Designing a minibinder against a glutaredoxin

How does a small helical protein grip a surface that mixes exposed rings, backbone groups and charges of both signs? That is the problem posed by this site on a glutaredoxin from Pseudomonadota. Covering nonpolar surface is favorable, but polar groups taken out of water need new partners. All structures and outcomes here are computed by a structural model, and although plausible, none has been verified by measurement.

Target sequence: MAKTTIYTTRFCPYCLAAKALLRKKGVDFEEIDVSGDPEGRARMTQKAGGRHTVPQIFIAGTHVGGFDDLSAMDRAGKLDRLLTSEAGATP

Starting binder, 94 residues: SAFEIFVIMVILHLRWNLEEVRWLRRRGLREEARRARRDARRDARRFRRMFRGAEEASEREKRRARRLLRRLMRELRAEGGEDEADEDDDDFDD

A model of the two together, with the target as the first chain:
């Protein structure tokens, strides 16, 4: 089972959109809320290749990026393949 | 209104970004703070465009949203290093 992790803050509209897209795909994901947690946000940034914005999404250890990146991957058909490959399909 | 709630959400979201910039600066993490500020400003500019294009909002509501964003952008500018100051000029009053 592929692990999907999304880093968020409270009130983040793109975070809500990203979660909605993942839910539409039937993905079970772990949400890490970094609101009021600057050390946690710093850990996110290190894993995200220096990107400081939320959301940041990781699927099976691969850094997908933020909502724009997730949405683009979905439009290109690559998200479904990532979710159904060695890392991610749910029955 | 739904637009006003959305604006409040966006402002609170952007304030978390500002707090990150401030925290990084207090820690002396200058390069990280610079990147965080640049990312935060880009994010704020995208929401400003979204507010301008919101068909469900009155012009009065849009002006209030722009004022709130401009105030936040001034705070982000105050956290800025030399090499990012010029990018703020295009965001004023737009």
């Amino acid at each position: 089972m592929a692990k999907t992790t999304i880093y968020t803050t409270r009130f983040c509209p793109y975070c809500l959109a990203a979660k909605a897209l993942l839910r539409k795909k039937g993905v079970d994901f772990e949400e890490i809320d970094v609101s009021g947690d600057p050390e946690g946000r710093a850990r996110m940034t290190q894993k995200a290749g220096g990107r400081h914005t939320v959301p940041q999404i990781f699927i099976a250890g691969t850094h997908v990026g933020g909502f724009d990146d997730l949405s683009a991957m979905d439009r290109a058909g690559k998200l479904d393949r990532l979710l159904t490959s060695e890392a991610g399909a749910t029955p | 209104s739904a637009f006003e709630i959305f604006v409040i959400m966006v402002i609170l979201h952007l304030r978390w970004n500002l707090e990150e910039v401030r925290w990084l600066r207090r820690r002396g993490l200058r390069e990280e703070a610079r990147r965080a500020r640049r990312d935060a400003r880009r994010d704020a500019r995208r929401f400003r465009r979204m507010f301008r294009g919101a068909e469900e909002a009155s012009e009065r509501e849009k002006r209030r949203a722009r004022r709130l964003l401009r105030r936040l952008m001034r705070e982000l500018r105050a956290e800025g290093g030399e090499d990012e100051a010029d990018e703020d000029d295009d965001d004023f009053d737009d």

The binder meets the target with its first two helices. Every edit is to the binder, and each trial is compared with the reference, the best design up to that point.

1. What does p.Asp39Ala/p.Asp43Glu do in helix 2? It is predicted to be very harmful, leaving no reliable binding pose. Asp39 hydrogen-bonds to the backbone of target His52 and rests against target Thr53, while Asp43 has no lasting contact. Alanine cannot make that bond, a plausible cause, but the two edits are not tested separately.

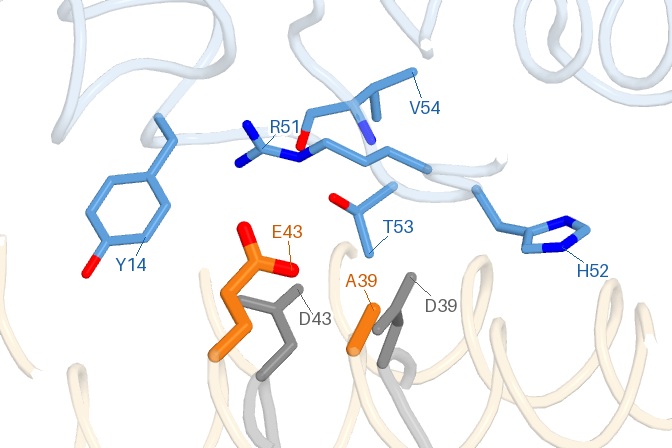
The p.Asp39Ala/p.Asp43Glu edits near target His52 and Thr53, with old side chains in gray, new ones in orange and target residues in blue. In every panel, a dashed line is a polar contact in that particular model; the description keeps to bonds found in a majority of the models.

2. How does p.His13Gln fare in helix 1? The model predicts great harm and cannot place the binder with confidence. His13 lies against target Cys12 and Pro13. Glutamine is also polar, but its flexible chain probably cannot reproduce the fit of the compact imidazole ring.

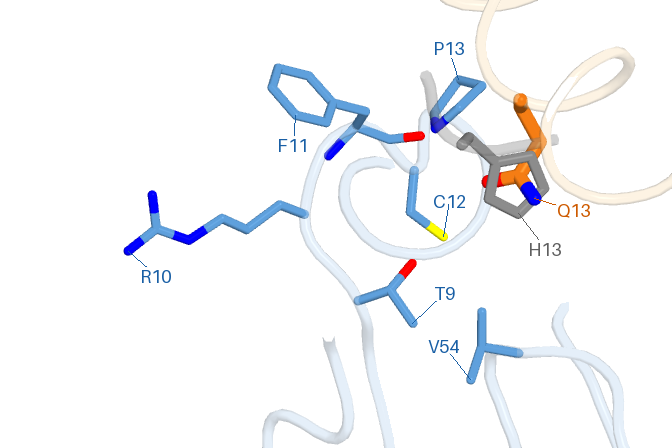
The p.His13Gln edit beside target Phe11, Cys12 and Pro13.

3. What follows from p.Leu29Glu/p.Arg35Asp? The pair is predicted to be helpful and enters the reference. Loop position 29 has no steady contact either way. In helix 2, Arg35 grazes target Gly50 and His52, and Asp35 only His52. These contacts do not explain the gain, though added negative charge may suit the target's nearby arginines.

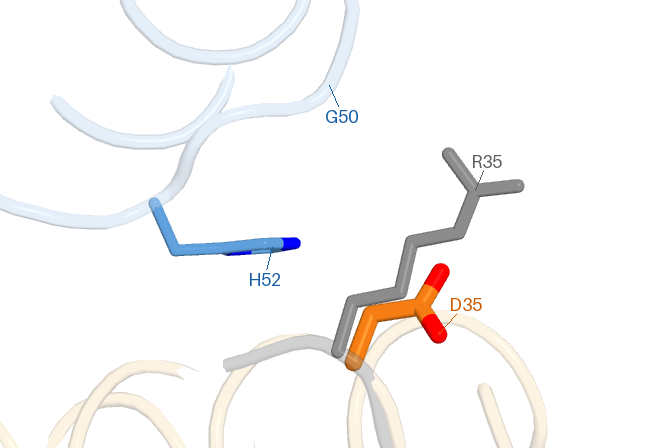
The p.Arg35Asp edit near target Gly50 and His52.

4. What is the effect of p.Arg46Ala in helix 2? It is predicted to be harmful. Arg46 lies along target Tyr14 and forms a salt bridge with target Asp68. Alanine keeps neither contact, which suggests that this position needs reach, positive charge or both.

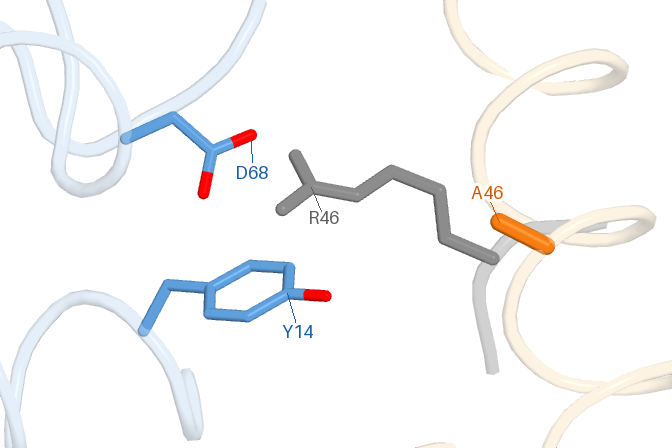
The p.Arg46Ala edit with target Tyr14 and Asp68.

5. How does the binder respond to p.His13Tyr/p.Glu32Gln? The predicted harm is large, and no dependable pose emerges. In the reference, His13 nestles against target Phe11, Cys12 and Pro13, while Glu32 in helix 2 touches and hydrogen-bonds to target His52. Tyrosine adds bulk and glutamine removes a charge, so either could contribute.

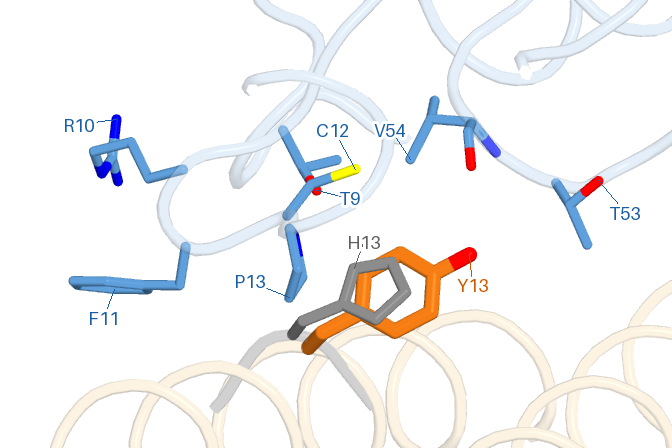
The p.His13Tyr edit, laid onto the reference pose, beside target Phe11, Cys12 and Pro13.

6. What comes of p.Phe6Tyr/p.Phe47Leu? This combination is predicted to be very harmful. Tyr6 in helix 1 still meets target Pro13, but Leu47 in helix 2 keeps only target Tyr14, where Phe47 also reached Pro13. Binder Met9 loses Pro13 too, and binder Trp16 trades its hydrogen bond to the target Arg10 backbone for contact with target Phe11. Poorer coverage of the proline may be responsible.

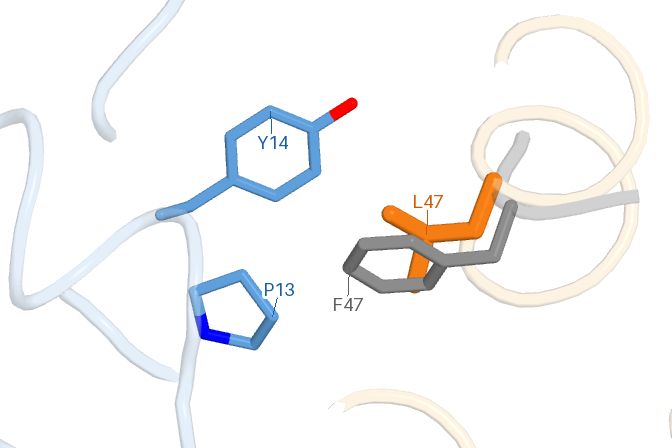
The p.Phe47Leu edit with target Pro13 and Tyr14.

7. And p.Phe6Leu/p.Glu20Asp, both in helix 1? The prediction is that they are harmful together. Leu6 still touches target Pro13. Asp20 keeps the salt bridge to target Arg41 but, being shorter than glutamate, loses both contact and hydrogen bond with target His52. Binder Met9 also lets go of Pro13, and Trp16 of the Arg10 backbone, so the cost has several possible sources.

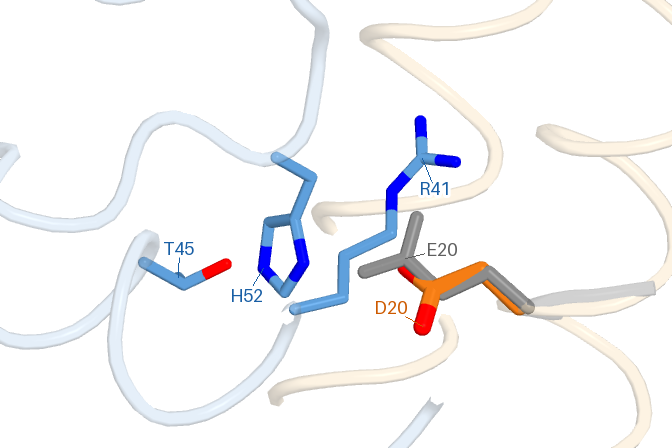
The p.Glu20Asp edit near target Arg41, Thr45 and His52.

8. What happens with p.Trp23Leu/p.Asp35Trp? Severe harm is predicted, with no trustworthy pose. Trp23 in helix 1 covers target Pro38 and Glu39, whereas Asp35 only brushes target His52. Losing a broad ring at 23, crowding position 35 or removing its charge could each account for this.

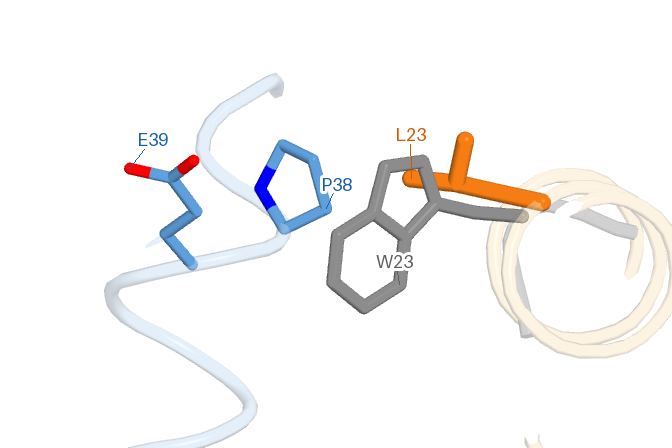
The p.Trp23Leu edit, laid onto the reference pose, with target Pro38 and Glu39.

9. How does p.Val10Ile perform in helix 1? It is predicted to be harmful. Valine only skims target Pro13, and isoleucine presses against it. However, binder Met9 loses target Leu16, and binder Trp16 loses its bond to the target Arg10 backbone. The extra carbon may nudge the helix out of position.

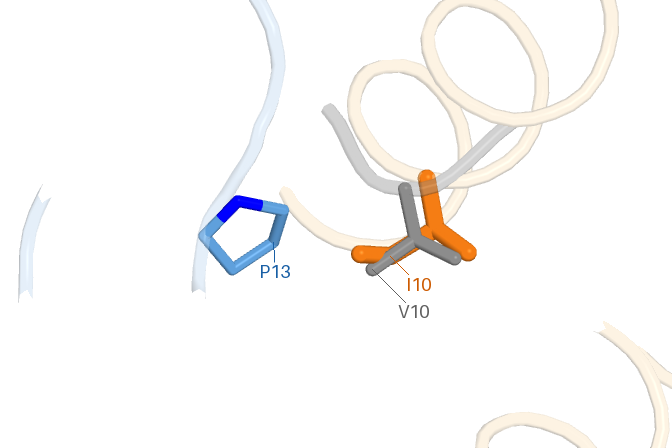
The p.Val10Ile edit beside target Pro13.

10. What does p.Trp16Glu bring to helix 1? Predicted to be helpful, it is carried into the reference. Trp16 touches target Thr9, Ser35 and Gly36 and bonds to the Arg10 backbone, while Glu16 keeps only Ser35. The contacts alone do not explain the improvement. An acid may suit this polar patch near target Arg10 and Arg41, although no salt bridge appears.

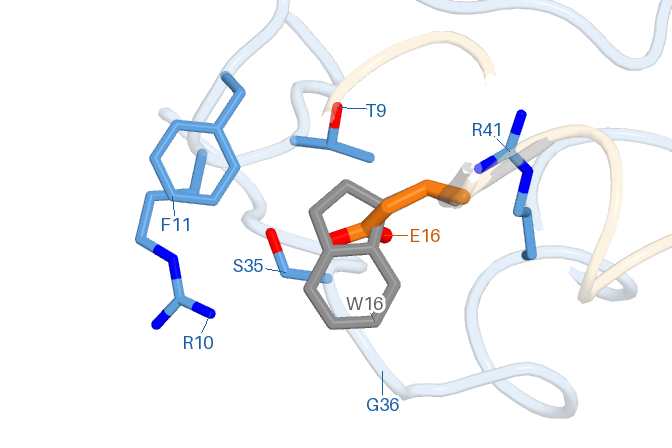
The p.Trp16Glu edit among target Thr9, Arg10, Ser35, Gly36 and Arg41.

11. How does p.Val10Gln compare? It is predicted to be strongly harmful. Like isoleucine, glutamine makes fuller contact with target Pro13, but binder Met9 loses target Pro13 and Leu16, and binder Phe47 loses Pro13. Both larger replacements therefore seem to disturb their neighbors, and a polar amide may suit this nonpolar spot especially badly.

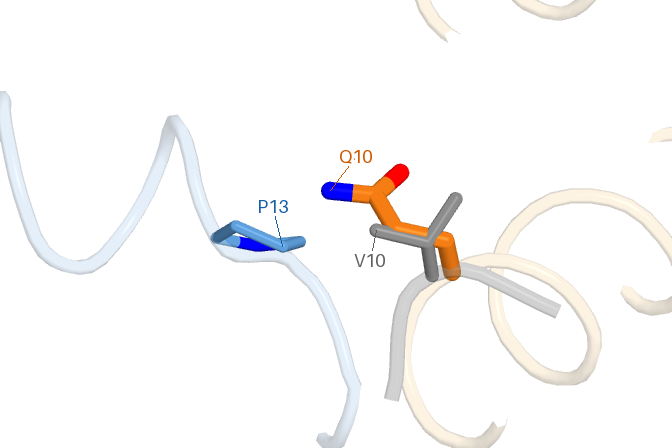
The p.Val10Gln edit beside target Pro13.

12. What about p.Glu16His? The predicted effect is harmful. Histidine keeps target Ser35 and adds target Thr9. Tryptophan also touches more of the target than glutamate and fares worse, so charge or flexibility may matter more here than coverage.

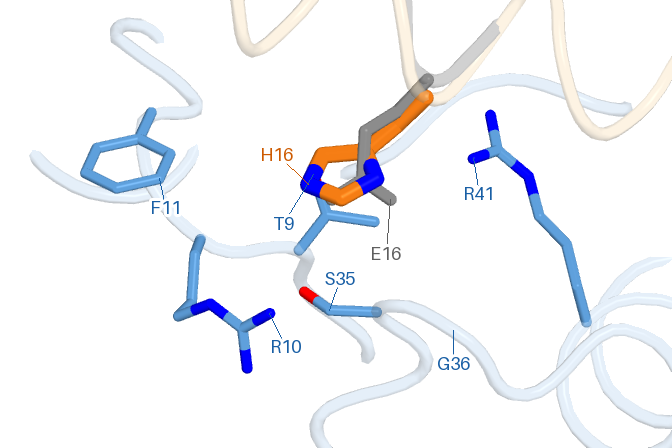
The p.Glu16His edit near target Thr9, Ser35 and Arg41.

13. Where does p.Glu20Trp/p.Arg66Leu lead? The pair is predicted to be helpful and joins the reference. Trp20 gives up the salt bridge to target Arg41 but still touches Arg41 and His52, hydrogen-bonds to His52, and extends to target Pro38 and Ala42. Binder Glu16 gains target Thr9, while binder Asp39 loses its bond to the His52 backbone. Position 66 in helix 3 has no stable contact either way. The indole's broad face is the likelier cause, though its effect is not isolated.

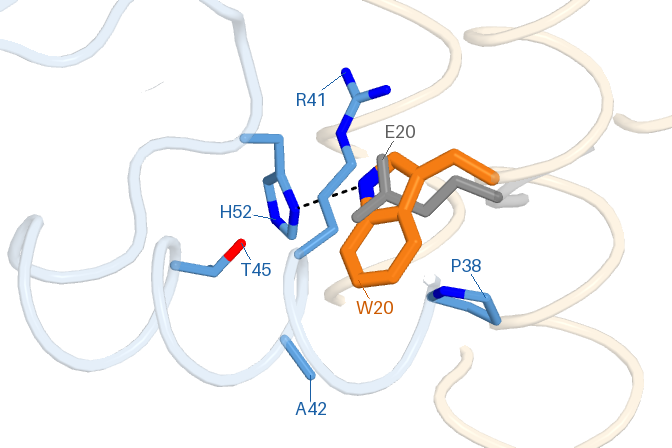
The p.Glu20Trp edit among target Pro38, Arg41, Ala42 and His52.

14. What results from p.His13Tyr/p.Glu16Asp? Together they are predicted to be harmful. Tyr13 retains the contacts with target Phe11, Cys12 and Pro13, so tyrosine can fit in this setting. Glu16 touches target Thr9 and Ser35 and now bonds to the Gly36 backbone, whereas Asp16 merely brushes Thr9, Arg10 and Arg41. The shorter acid may lack reach, but tyrosine could share the cost.

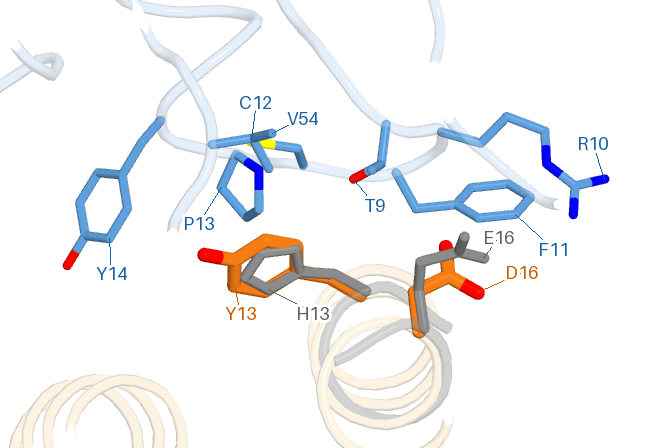
The p.His13Tyr/p.Glu16Asp edits near target Thr9, Arg10, Phe11, Cys12 and Pro13.

15. How does p.Phe47Val turn out? The model predicts it to be harmful. Phenylalanine spans target Pro13 and Tyr14, while valine scarcely reaches Tyr14. As with leucine earlier, the proline contact disappears, suggesting that it takes a large ring to cover both.

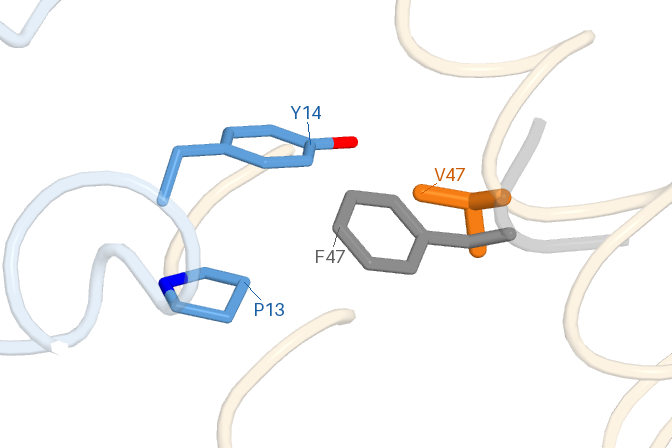
The p.Phe47Val edit with target Pro13 and Tyr14.

16. What does p.Asn17Pro do in helix 1? This edit is predicted to be harmful. Asn17 hydrogen-bonds to target Arg41, which proline only grazes. Proline also lacks the backbone NH that a helix uses, so distortion may add to the loss of the bond.

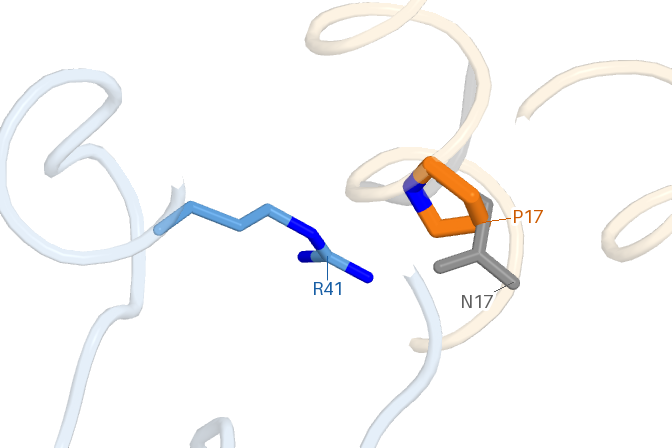
The p.Asn17Pro edit beside target Arg41.

17. How does p.His13Ile/p.Trp23Arg fare? It is predicted to be highly harmful, and the pose becomes uncertain. The edits remove the ring set against target Phe11, Cys12 and Pro13 and the ring covering target Pro38. Neither branched isoleucine nor charged arginine offers an aromatic face, but their shares of the damage are unknown.

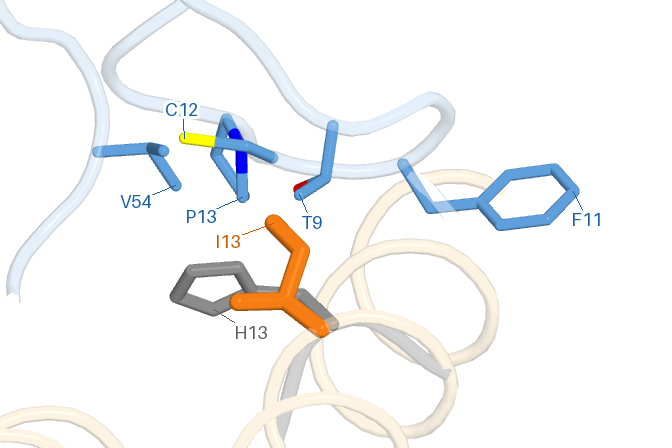
The p.His13Ile edit, laid onto the reference pose, beside target Phe11, Cys12 and Pro13.

18. What is the outcome of p.Leu12Glu/p.Arg46Gln? Harm is predicted for the pair. Glu12 in helix 1 still touches target Phe11, but puts a charge against a nonpolar ring. Gln46 hydrogen-bonds to target Tyr14 yet loses the salt bridge to target Asp68, and binder Glu32 loses its bond to target His52. The result is consistent with alanine at 46, which also gives up the salt bridge.

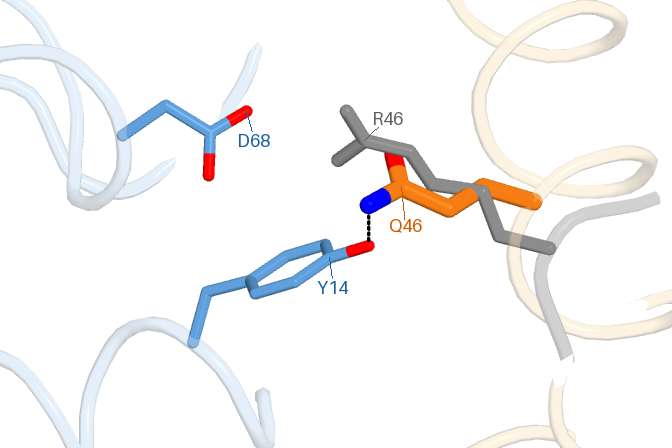
The p.Arg46Gln edit with target Tyr14 and Asp68.

The best design is the reference from trial 13, carrying p.Trp16Glu/p.Glu20Trp/p.Leu29Glu/p.Arg35Asp/p.Arg66Leu. It is predicted to be far better than the start, and its interface is modelled with confidence.

Final binder: SAFEIFVIMVILHLRENLEWVRWLRRRGEREEARDARRDARRDARRFRRMFRGAEEASEREKRRALRLLRRLMRELRAEGGEDEADEDDDDFDD

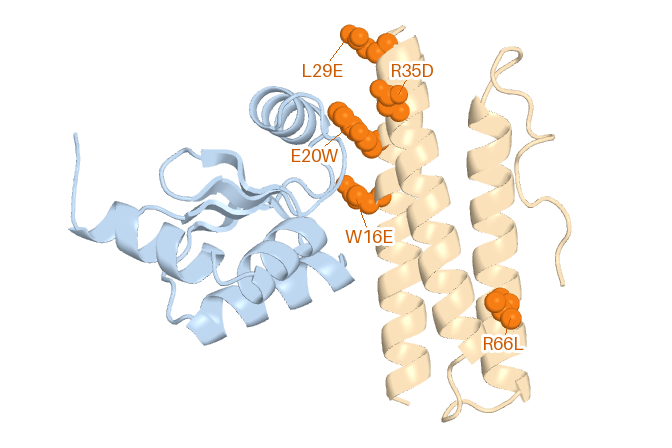
The whole final complex, with the target in pale blue, the binder in pale orange and side chains that differ from the start as orange spheres.

What does this target want from a binder? Around target Phe11, Cys12, Pro13 and Tyr14, the predictions favor a close, mostly nonpolar fit from binder Phe6, Met9, Leu12, His13 and Phe47, with a small valine at 10. Edits tested alone support histidine at 13, valine at 10 and phenylalanine at 47. Toward target Pro38, Arg41 and His52, the predictions favor tryptophans at binder positions 20 and 23, though that evidence comes from paired edits.

The favored polar partners are binder Glu16 by target Ser35 and Gly36, Asn17 for target Arg41, and Arg46 for target Asp68. Less certainly, binder Glu32 and Asp39 are worth keeping beside target His52 and Thr53. The predictions argue against enlarging position 10, replacing histidine at 13, putting a ring at 16 or proline at 17, removing the charge at 46, and shrinking position 47. They also suggest judging a new contact by what its neighbors lose.